# Antibody changes against a helix-hairpin-helix protein

A glutamate stands out in this target site, ringed by the antibody's heavy chain on a surface rich in lysine and arginine. The target is a helix-hairpin-helix DNA-binding motif class 1 domain-containing protein from Pseudomonadota. All structures and outcomes here are computed, not measured.

Target: MASTRERASTREKTSTTNKAPTKKTLKAVKVNQATWQELAQSLPGIGEKRARAIVDYRKKNGKFKKADDLLNIPGIGEKILREMKPYLKI

Starting antibody Fv: VH: EVQLVESGGGVVQPGGSLRLSCVASGFTFSKTGMNWVRQAPGKGLEWVAFVGYDGSKQYYAESVRGRFTISRDDSKNTVFLQMDSLRPEDTAIYYCAKETDLDSDSDSDYYFEHWGQGTLVTVSS VL: QSALTQPASVSGSPGQSITISCTGTSSDNLRYAEFSWYRQHPGEAPKAIIFDDSKRPSGISNRFSGSKFGNTASLTISGLQAEDEADYYCAAFINIKRILFGGGTKVTVL

Folding the sequences together gives this model.
Amino acid sequence: MASTRERASTREKTSTTNKAPTKKTLKAVKVNQATWQELAQSLPGIGEKRARAIVDYRKKNGKFKKADDLLNIPGIGEKILREMKPYLKI
Amino acid sequence: EVQLVESGGGVVQPGGSLRLSCVASGFTFSKTGMNWVRQAPGKGLEWVAFVGYDGSKQYYAESVRGRFTISRDDSKNTVFLQMDSLRPEDTAIYYCAKETDLDSDSDSDYYFEHWGQGTLVTVSS
Amino acid sequence: QSALTQPASVSGSPGQSITISCTGTSSDNLRYAEFSWYRQHPGEAPKAIIFDDSKRPSGISNRFSGSKFGNTASLTISGLQAEDEADYYCAAFINIKRILFGGGTKVTVL
Repeated sequence: MASTRERASTREKTSTTNKAPTKKTLKAVKVNQATWQELAQSLPGIGEKRARAIVDYRKKNGKFKKADDLLNIPGIGEKILREMKPYLKI
Repeated sequence: EVQLVESGGGVVQPGGSLRLSCVASGFTFSKTGMNWVRQAPGKGLEWVAFVGYDGSKQYYAESVRGRFTISRDDSKNTVFLQMDSLRPEDTAIYYCAKETDLDSDSDSDYYFEHWGQGTLVTVSS
Repeated sequence: QSALTQPASVSGSPGQSITISCTGTSSDNLRYAEFSWYRQHPGEAPKAIIFDDSKRPSGISNRFSGSKFGNTASLTISGLQAEDEADYYCAAFINIKRILFGGGTKVTVL
């Protein structure tokens, strides 16, 4: 069965500033420190628009304190939050 | 076929209370977030409240926070809106609306997918 | 807090295209907000016609199209028909906790 992650993991898609290696431990992303590129690569259901919204939100409103705080981000409802939780580090 | 049937509207005095019900069918209620949206006579739409699929999250518009309580009973496929300390500006048709459920194929499809026909609440002295 | 501004009314003749704008008065969160559009015929409940800025629910004609540019969402109705005469509301999902509606636009088919 083909992987659905093909477009997020290829080097041809990322800029030369992509710092995330493919190691298992690097799939859990630090939401308060990560770049929007790292968020988009690591979090299911999170593309560029939502990743930039996360970064802009934390710049304006301060660090996230718990996973449910991500419900403040446009497009992140209960489904997306449930799917992304295993990959979050607060 | 999705159906949402609101009830419990009526005429009350300012300061009074009402409890609205919305009975749902035709979808997996326990995997679906539910909303109340109201429309004052001759006016536009205003979001009122949300309850998450498992009941653990409730959110309210500022205009009703502290006065209204949304809840759900999955054994009856029913969402409720308890309305206390009613004011004349709460006069409206109250619609129950569902989101897409957790098993939807879409990554971003939360909108008011289906609506009931509404129940009228009139608050007047 | 910000409001969504829609024209009070828009009219067109059968077969024409019309566009309804929906503009926020604040750029806060609206840059990333997801817009939806609802049609309401007199005496009826609203019905979703556009979600996620530009997608159509099943059963909605491709005569309805949505777009977003900056702080403005737009609904275009092409091939205008008598049944399109209704009130149209935009909504912005700022997040799951905060949903804004526009004031509504009455569409008249001449």

H: and L: mark the antibody's heavy and light chains, and unprefixed residues are the target's. Numbering is sequential along each chain. Each variant is made from the baseline, the best design so far.

## G to A at position H:33

Does this variant bind less or more avidly than the baseline?

Result: About equally avidly, by prediction, so the baseline stays. The pose shifts, but alanine, like glycine, only grazes E78.

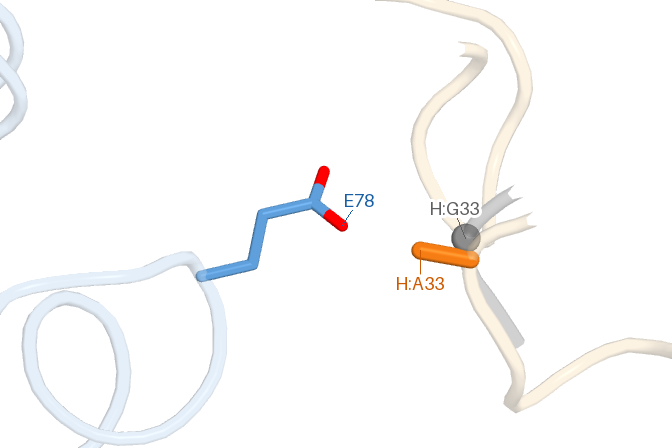
G to A at position H:33 beside E78, with the old residue gray, the new orange and the target blue. Only one of the repeated predictions is pictured each time, with dashes for its possible hydrogen bonds; the discussion ignores those that don't recur across predictions.

## S to T at position H:104, Y to A at position H:110

Should I expect this pair to leave binding intact, or alter it?

Result: Predicted binding stays intact, and neither change is kept. H:T104 preserves the backbone hydrogen bond to K79. H:A110 loses the tyrosine's packing and hydrogen bond with G75, suggesting that this ring is dispensable.

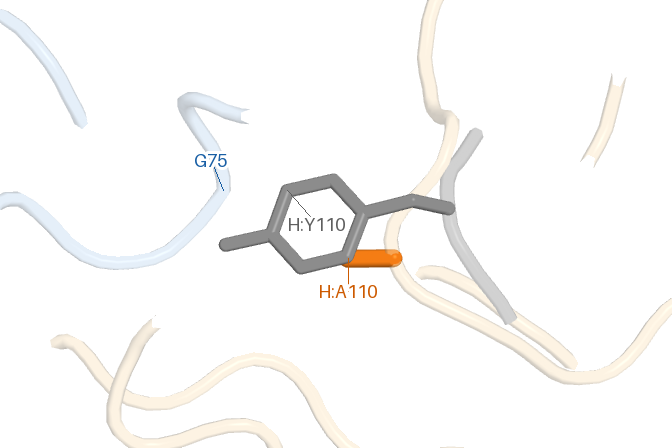
Y to A at position H:110 near G75, with the old binder laid onto the new pose.

## N to P at position L:95

Would this variant bind less well than the baseline?

Result: Yes, far less well in the prediction, so L:N95 stays. The asparagine rests against N72, whereas proline meets P74. In the shifted pose H:K57 gains packing with D68, but L:I96 leaves L71. Proline's rigid backbone may distort the loop.

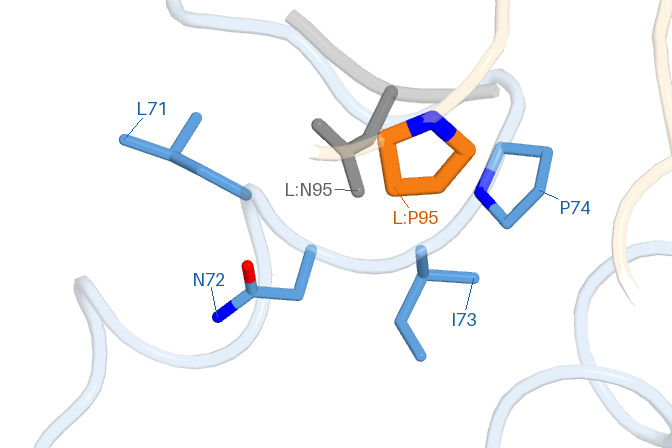
N to P at position L:95, with target residues L71 through P74.

## Y to R at position L:32, F to D at position L:93

Can these changes be regarded as beneficial?

Result: No, they are predicted to be highly detrimental and are dropped. L:Y32 lies against K49, R52, A53, D56 and P74 and hydrogen-bonds to D56, while L:F93 brushes P74. The variant cannot be placed reliably, so its contacts are unknown. Arginine may be repelled by K49 and R52, but either change could be responsible.

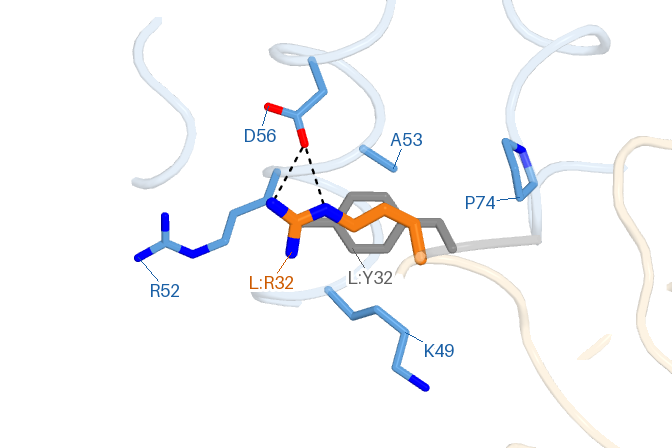
Y to R at position L:32, with K49, R52, A53, D56 and P74.

## Y to W at position H:53

Is binding better after this change, or not?

Result: Not better; predicted binding is essentially unchanged, and H:Y53 stays. Both residues lean on E78 and form a backbone hydrogen bond with it, so the larger ring seems to add nothing.

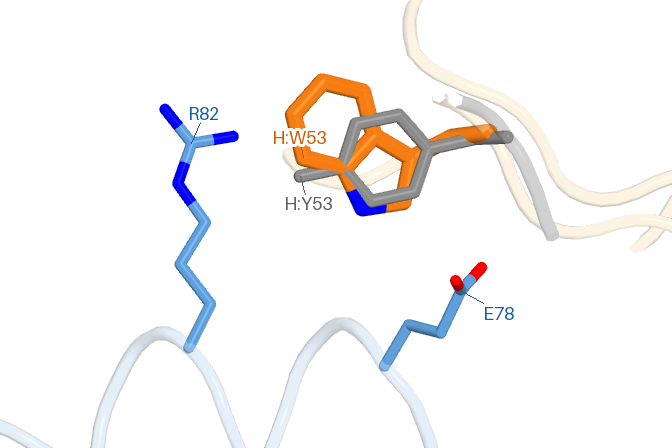
Y to W at position H:53, with E78 and R82.

## S to D at position H:104, K to I at position L:97

Does this pair make binding less or more avid?

Result: Much less avid, by prediction, and the baseline holds. There, H:S104 has a backbone hydrogen bond to K79, and L:K97 hydrogen-bonds to N72. The variant has no trustworthy pose. Isoleucine's side chain cannot make the N72 bond, which may matter, but the aspartate's effect cannot be separated.

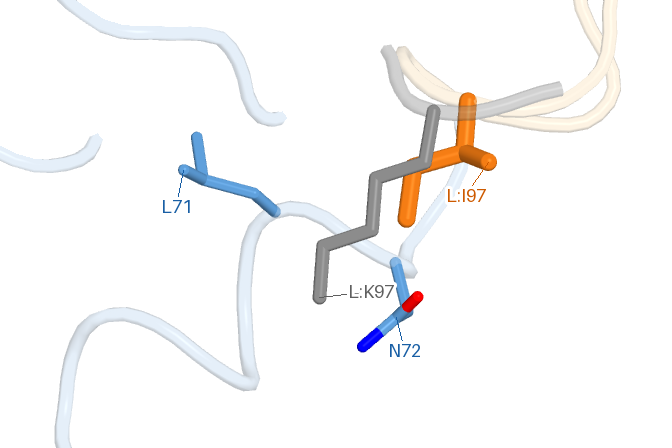
K to I at position L:97, with L71 and N72.

## Y to L at position L:32

Should I expect leucine to preserve binding, or alter it?

Result: Expect it to alter binding for the worse; tyrosine stays. Of the ring's broad contact patch, leucine retains only A53, and the D56 hydrogen bond disappears. Hydrophobicity alone appears insufficient here.

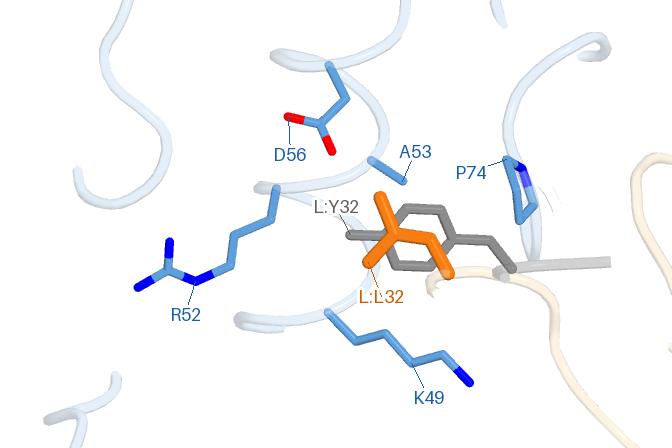
Y to L at position L:32, with K49, R52, A53, D56 and P74.

## Y to D at position L:32

Would the aspartate variant bind less well than the baseline?

Result: Yes, predicted binding is weaker, and the change is dropped. Aspartate touches only P74, and neighbouring L:R31 loses its salt bridge to D56. Even with K49 and R52 nearby, negative charge apparently cannot replace a broad ring with a hydroxyl.

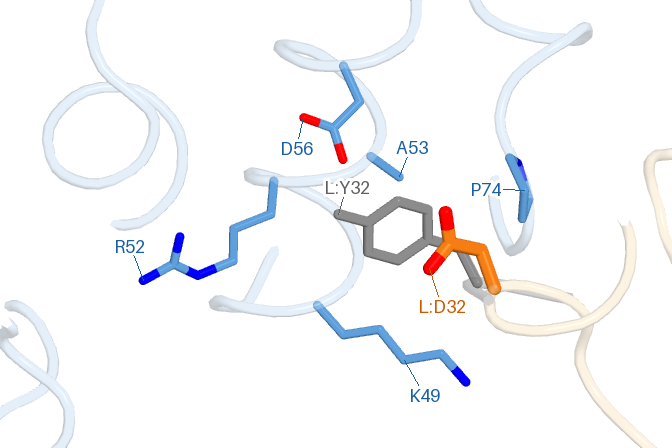
Y to D at position L:32, with K49, R52, A53, D56 and P74.

## K to N at position H:57, I to F at position L:96

Can this pair be considered helpful for engaging the target?

Result: No, it is predicted to be very harmful and is discarded. In the baseline, H:K57 forms a salt bridge with D68, and both residues touch L71. The variant's placement is uncertain. Lost charge, crowding by phenylalanine, or both could explain the decline.

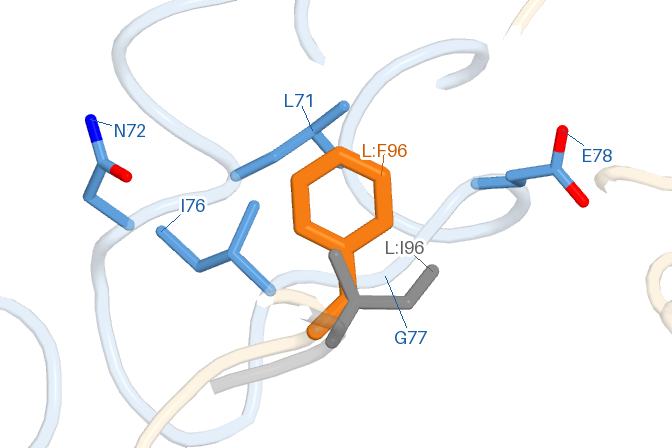
I to F at position L:96 near L71, N72 and I76, with the variant laid onto the earlier pose.

## F to W at position H:50

Is binding better with tryptophan here, or not?

Result: Not better; it is modelled as about the same, so H:F50 stays. Either ring sits against E78. The shifted pose adds packing between H:K57 and D68, without evident benefit.

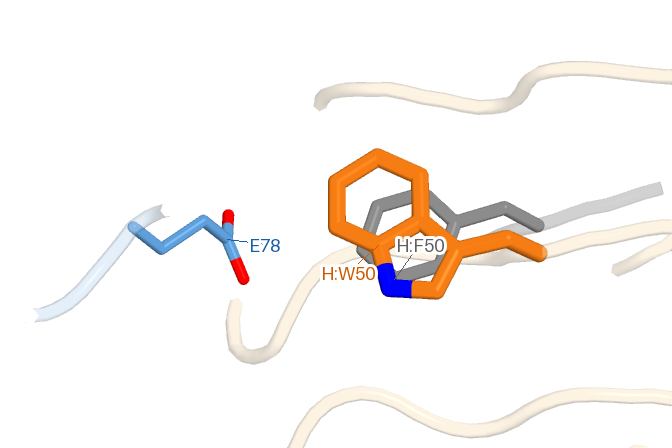
F to W at position H:50, with E78.

## T to P at position H:100, R to E at position L:31

May I ask whether this variant binds less or more avidly?

Result: About equally avidly, as computed, and neither change is kept. Neither residue at H:100 makes lasting contact with the target. L:E31 gives up arginine's salt bridge to D56 and merely skims K49, so that bridge seems nonessential.

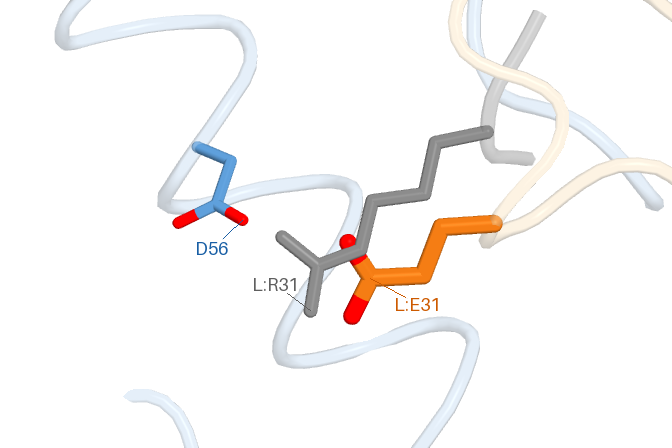
R to E at position L:31, with D56.

## Y to E at position H:110

Should I expect glutamate to leave binding intact, or alter it?

Result: Expect it to alter binding for the better; this variant becomes the baseline. The pose shifts, yet glutamate, like tyrosine, rests on G75 and hydrogen-bonds to its backbone. These contacts do not explain the gain, though negative charge may suit the generally basic surface.

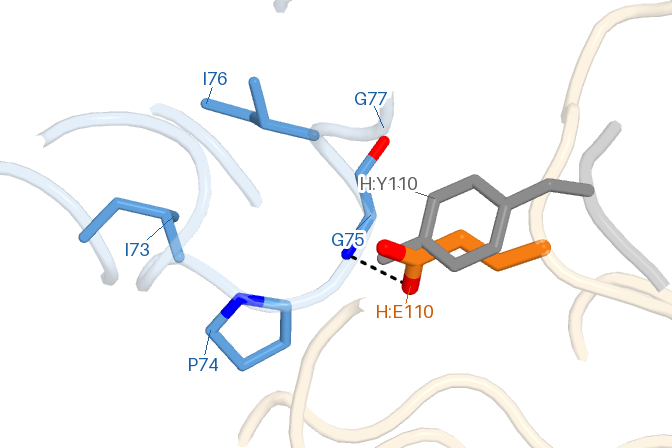
Y to E at position H:110 beside I73 through G77, with the old binder laid onto the new pose.

## T to P at position H:100, E to Y at position H:110

Would this variant bind less well than the baseline?

Result: Yes, less well by prediction, so H:T100 and H:E110 stay. Proline loses threonine's faint touch on K79. Tyrosine lies along P74, G75 and I76 without the G75 hydrogen bond. Elsewhere, E78 loses both its packing with H:F50 and its proximity to the like-charged H:E99. The decline fits the earlier preference for glutamate, although proline may contribute.

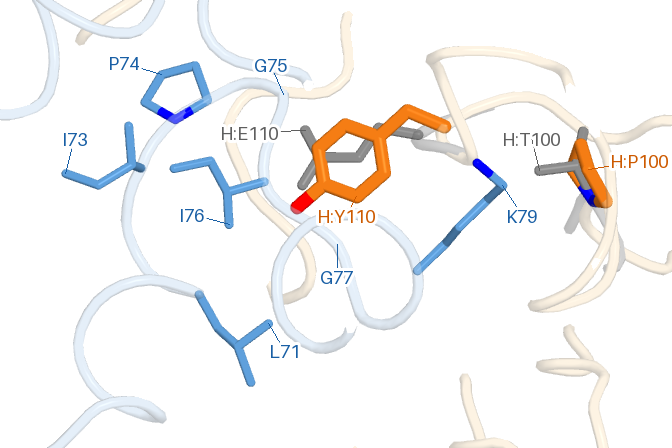
E to Y at position H:110 and T to P at position H:100, with L71, I73 through G77, and K79.

## K to R at position H:57, D to E at position H:109

Can these changes be regarded as beneficial?

Result: Yes, they are predicted to be beneficial, and both join the baseline. H:R57 keeps the D68 salt bridge and L71 contact and adds a salt bridge and packing with E78, though it nears the positive K85. H:E99 is no longer close to E78.

H:D109 already touches G77 and K79 and hydrogen-bonds to the backbone of E78, K79 and I80. The longer glutamate also bonds to the G77 backbone, plausibly capping the start of this helix, where exposed amides welcome a carboxylate. Neither change can be credited alone.

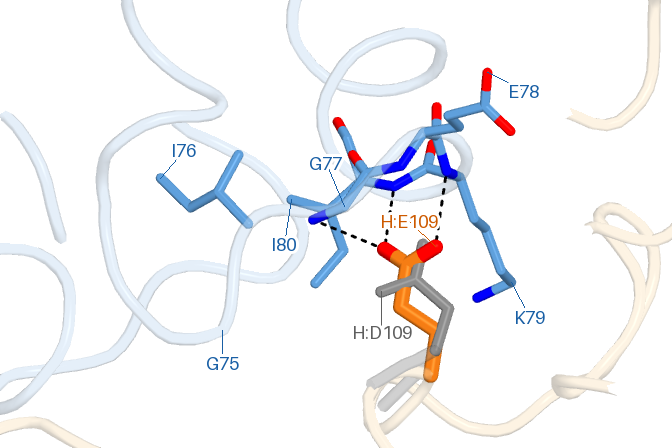
D to E at position H:109, with target residues G75 through I80.

## E to Q at position H:99, D to F at position H:107

Is binding better after these changes, or not?

Result: Better, yes, in the prediction, and both are carried forward. H:F107 keeps the backbone hydrogen bond to R50, removes a negative charge near E83, and nestles against P44, G45, K79, I80 and E83. A backbone hydrogen bond to K79 is gained at H:L102 and lost at H:S106.

Added packing and less repulsion are plausible causes. Neither residue at H:99 contacts the target consistently, but neutralizing that position may also contribute.

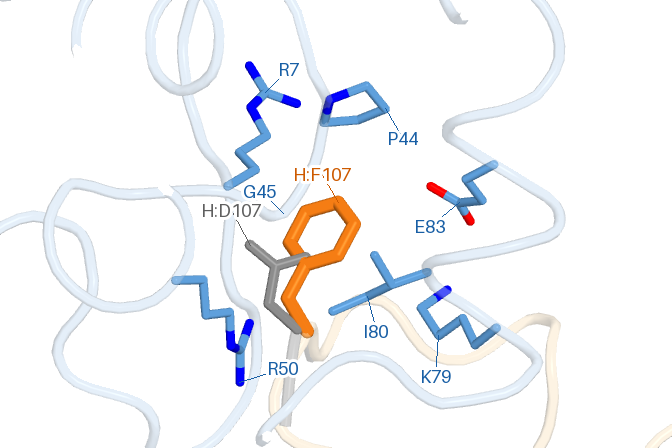
D to F at position H:107 near P44, G45, R50, K79, I80 and E83, with the old binder laid onto the new pose.

## The resulting design

The best design carries H:R57, H:Q99, H:F107, H:E109 and H:E110, with the light chain unchanged. It is predicted to bind far better than the start, through a confidently modelled interface.

Final sequence: VH: EVQLVESGGGVVQPGGSLRLSCVASGFTFSKTGMNWVRQAPGKGLEWVAFVGYDGSRQYYAESVRGRFTISRDDSKNTVFLQMDSLRPEDTAIYYCAKQTDLDSDSFSEEYFEHWGQGTLVTVSS VL: QSALTQPASVSGSPGQSITISCTGTSSDNLRYAEFSWYRQHPGEAPKAIIFDDSKRPSGISNRFSGSKFGNTASLTISGLQAEDEADYYCAAFINIKRILFGGGTKVTVL

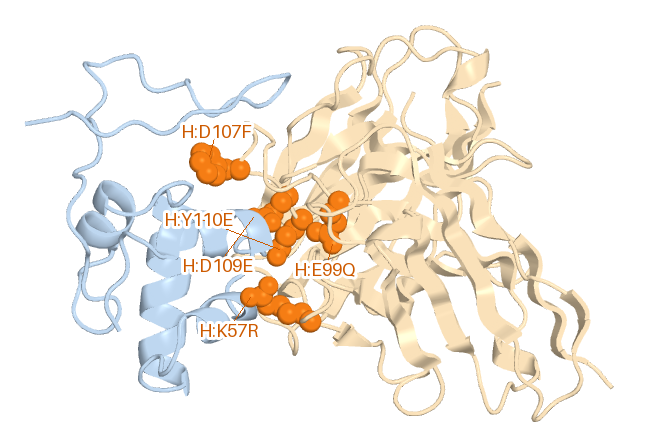
The whole complex, with the target pale blue, the binder pale orange and the changed side chains as orange spheres.

## What does this target want from a binder?

In the heavy chain, the predictions favor glutamates at H:109 and H:110, hydrogen-bonding to the target backbone at G75 and from G77 to I80. They also favor phenylalanine at H:107 against the patch around P44 and I80, and arginine at H:57 between D68 and E78. Only H:E110 shows its benefit alone; the others arrive in paired changes. Aromatic rings at H:50 and H:53 flank E78, with no predicted gain from enlarging them.

In the light chain, the predictions favor tyrosine at L:32, spanning the K49 to D56 helix and P74. They also favor keeping polar L:N95 and L:K97 against N72, and aliphatic L:I96 against L71. They argue against leucine or aspartate at L:32, proline at L:95, and the paired changes that disturb L:Y32, L:I96 or L:K97.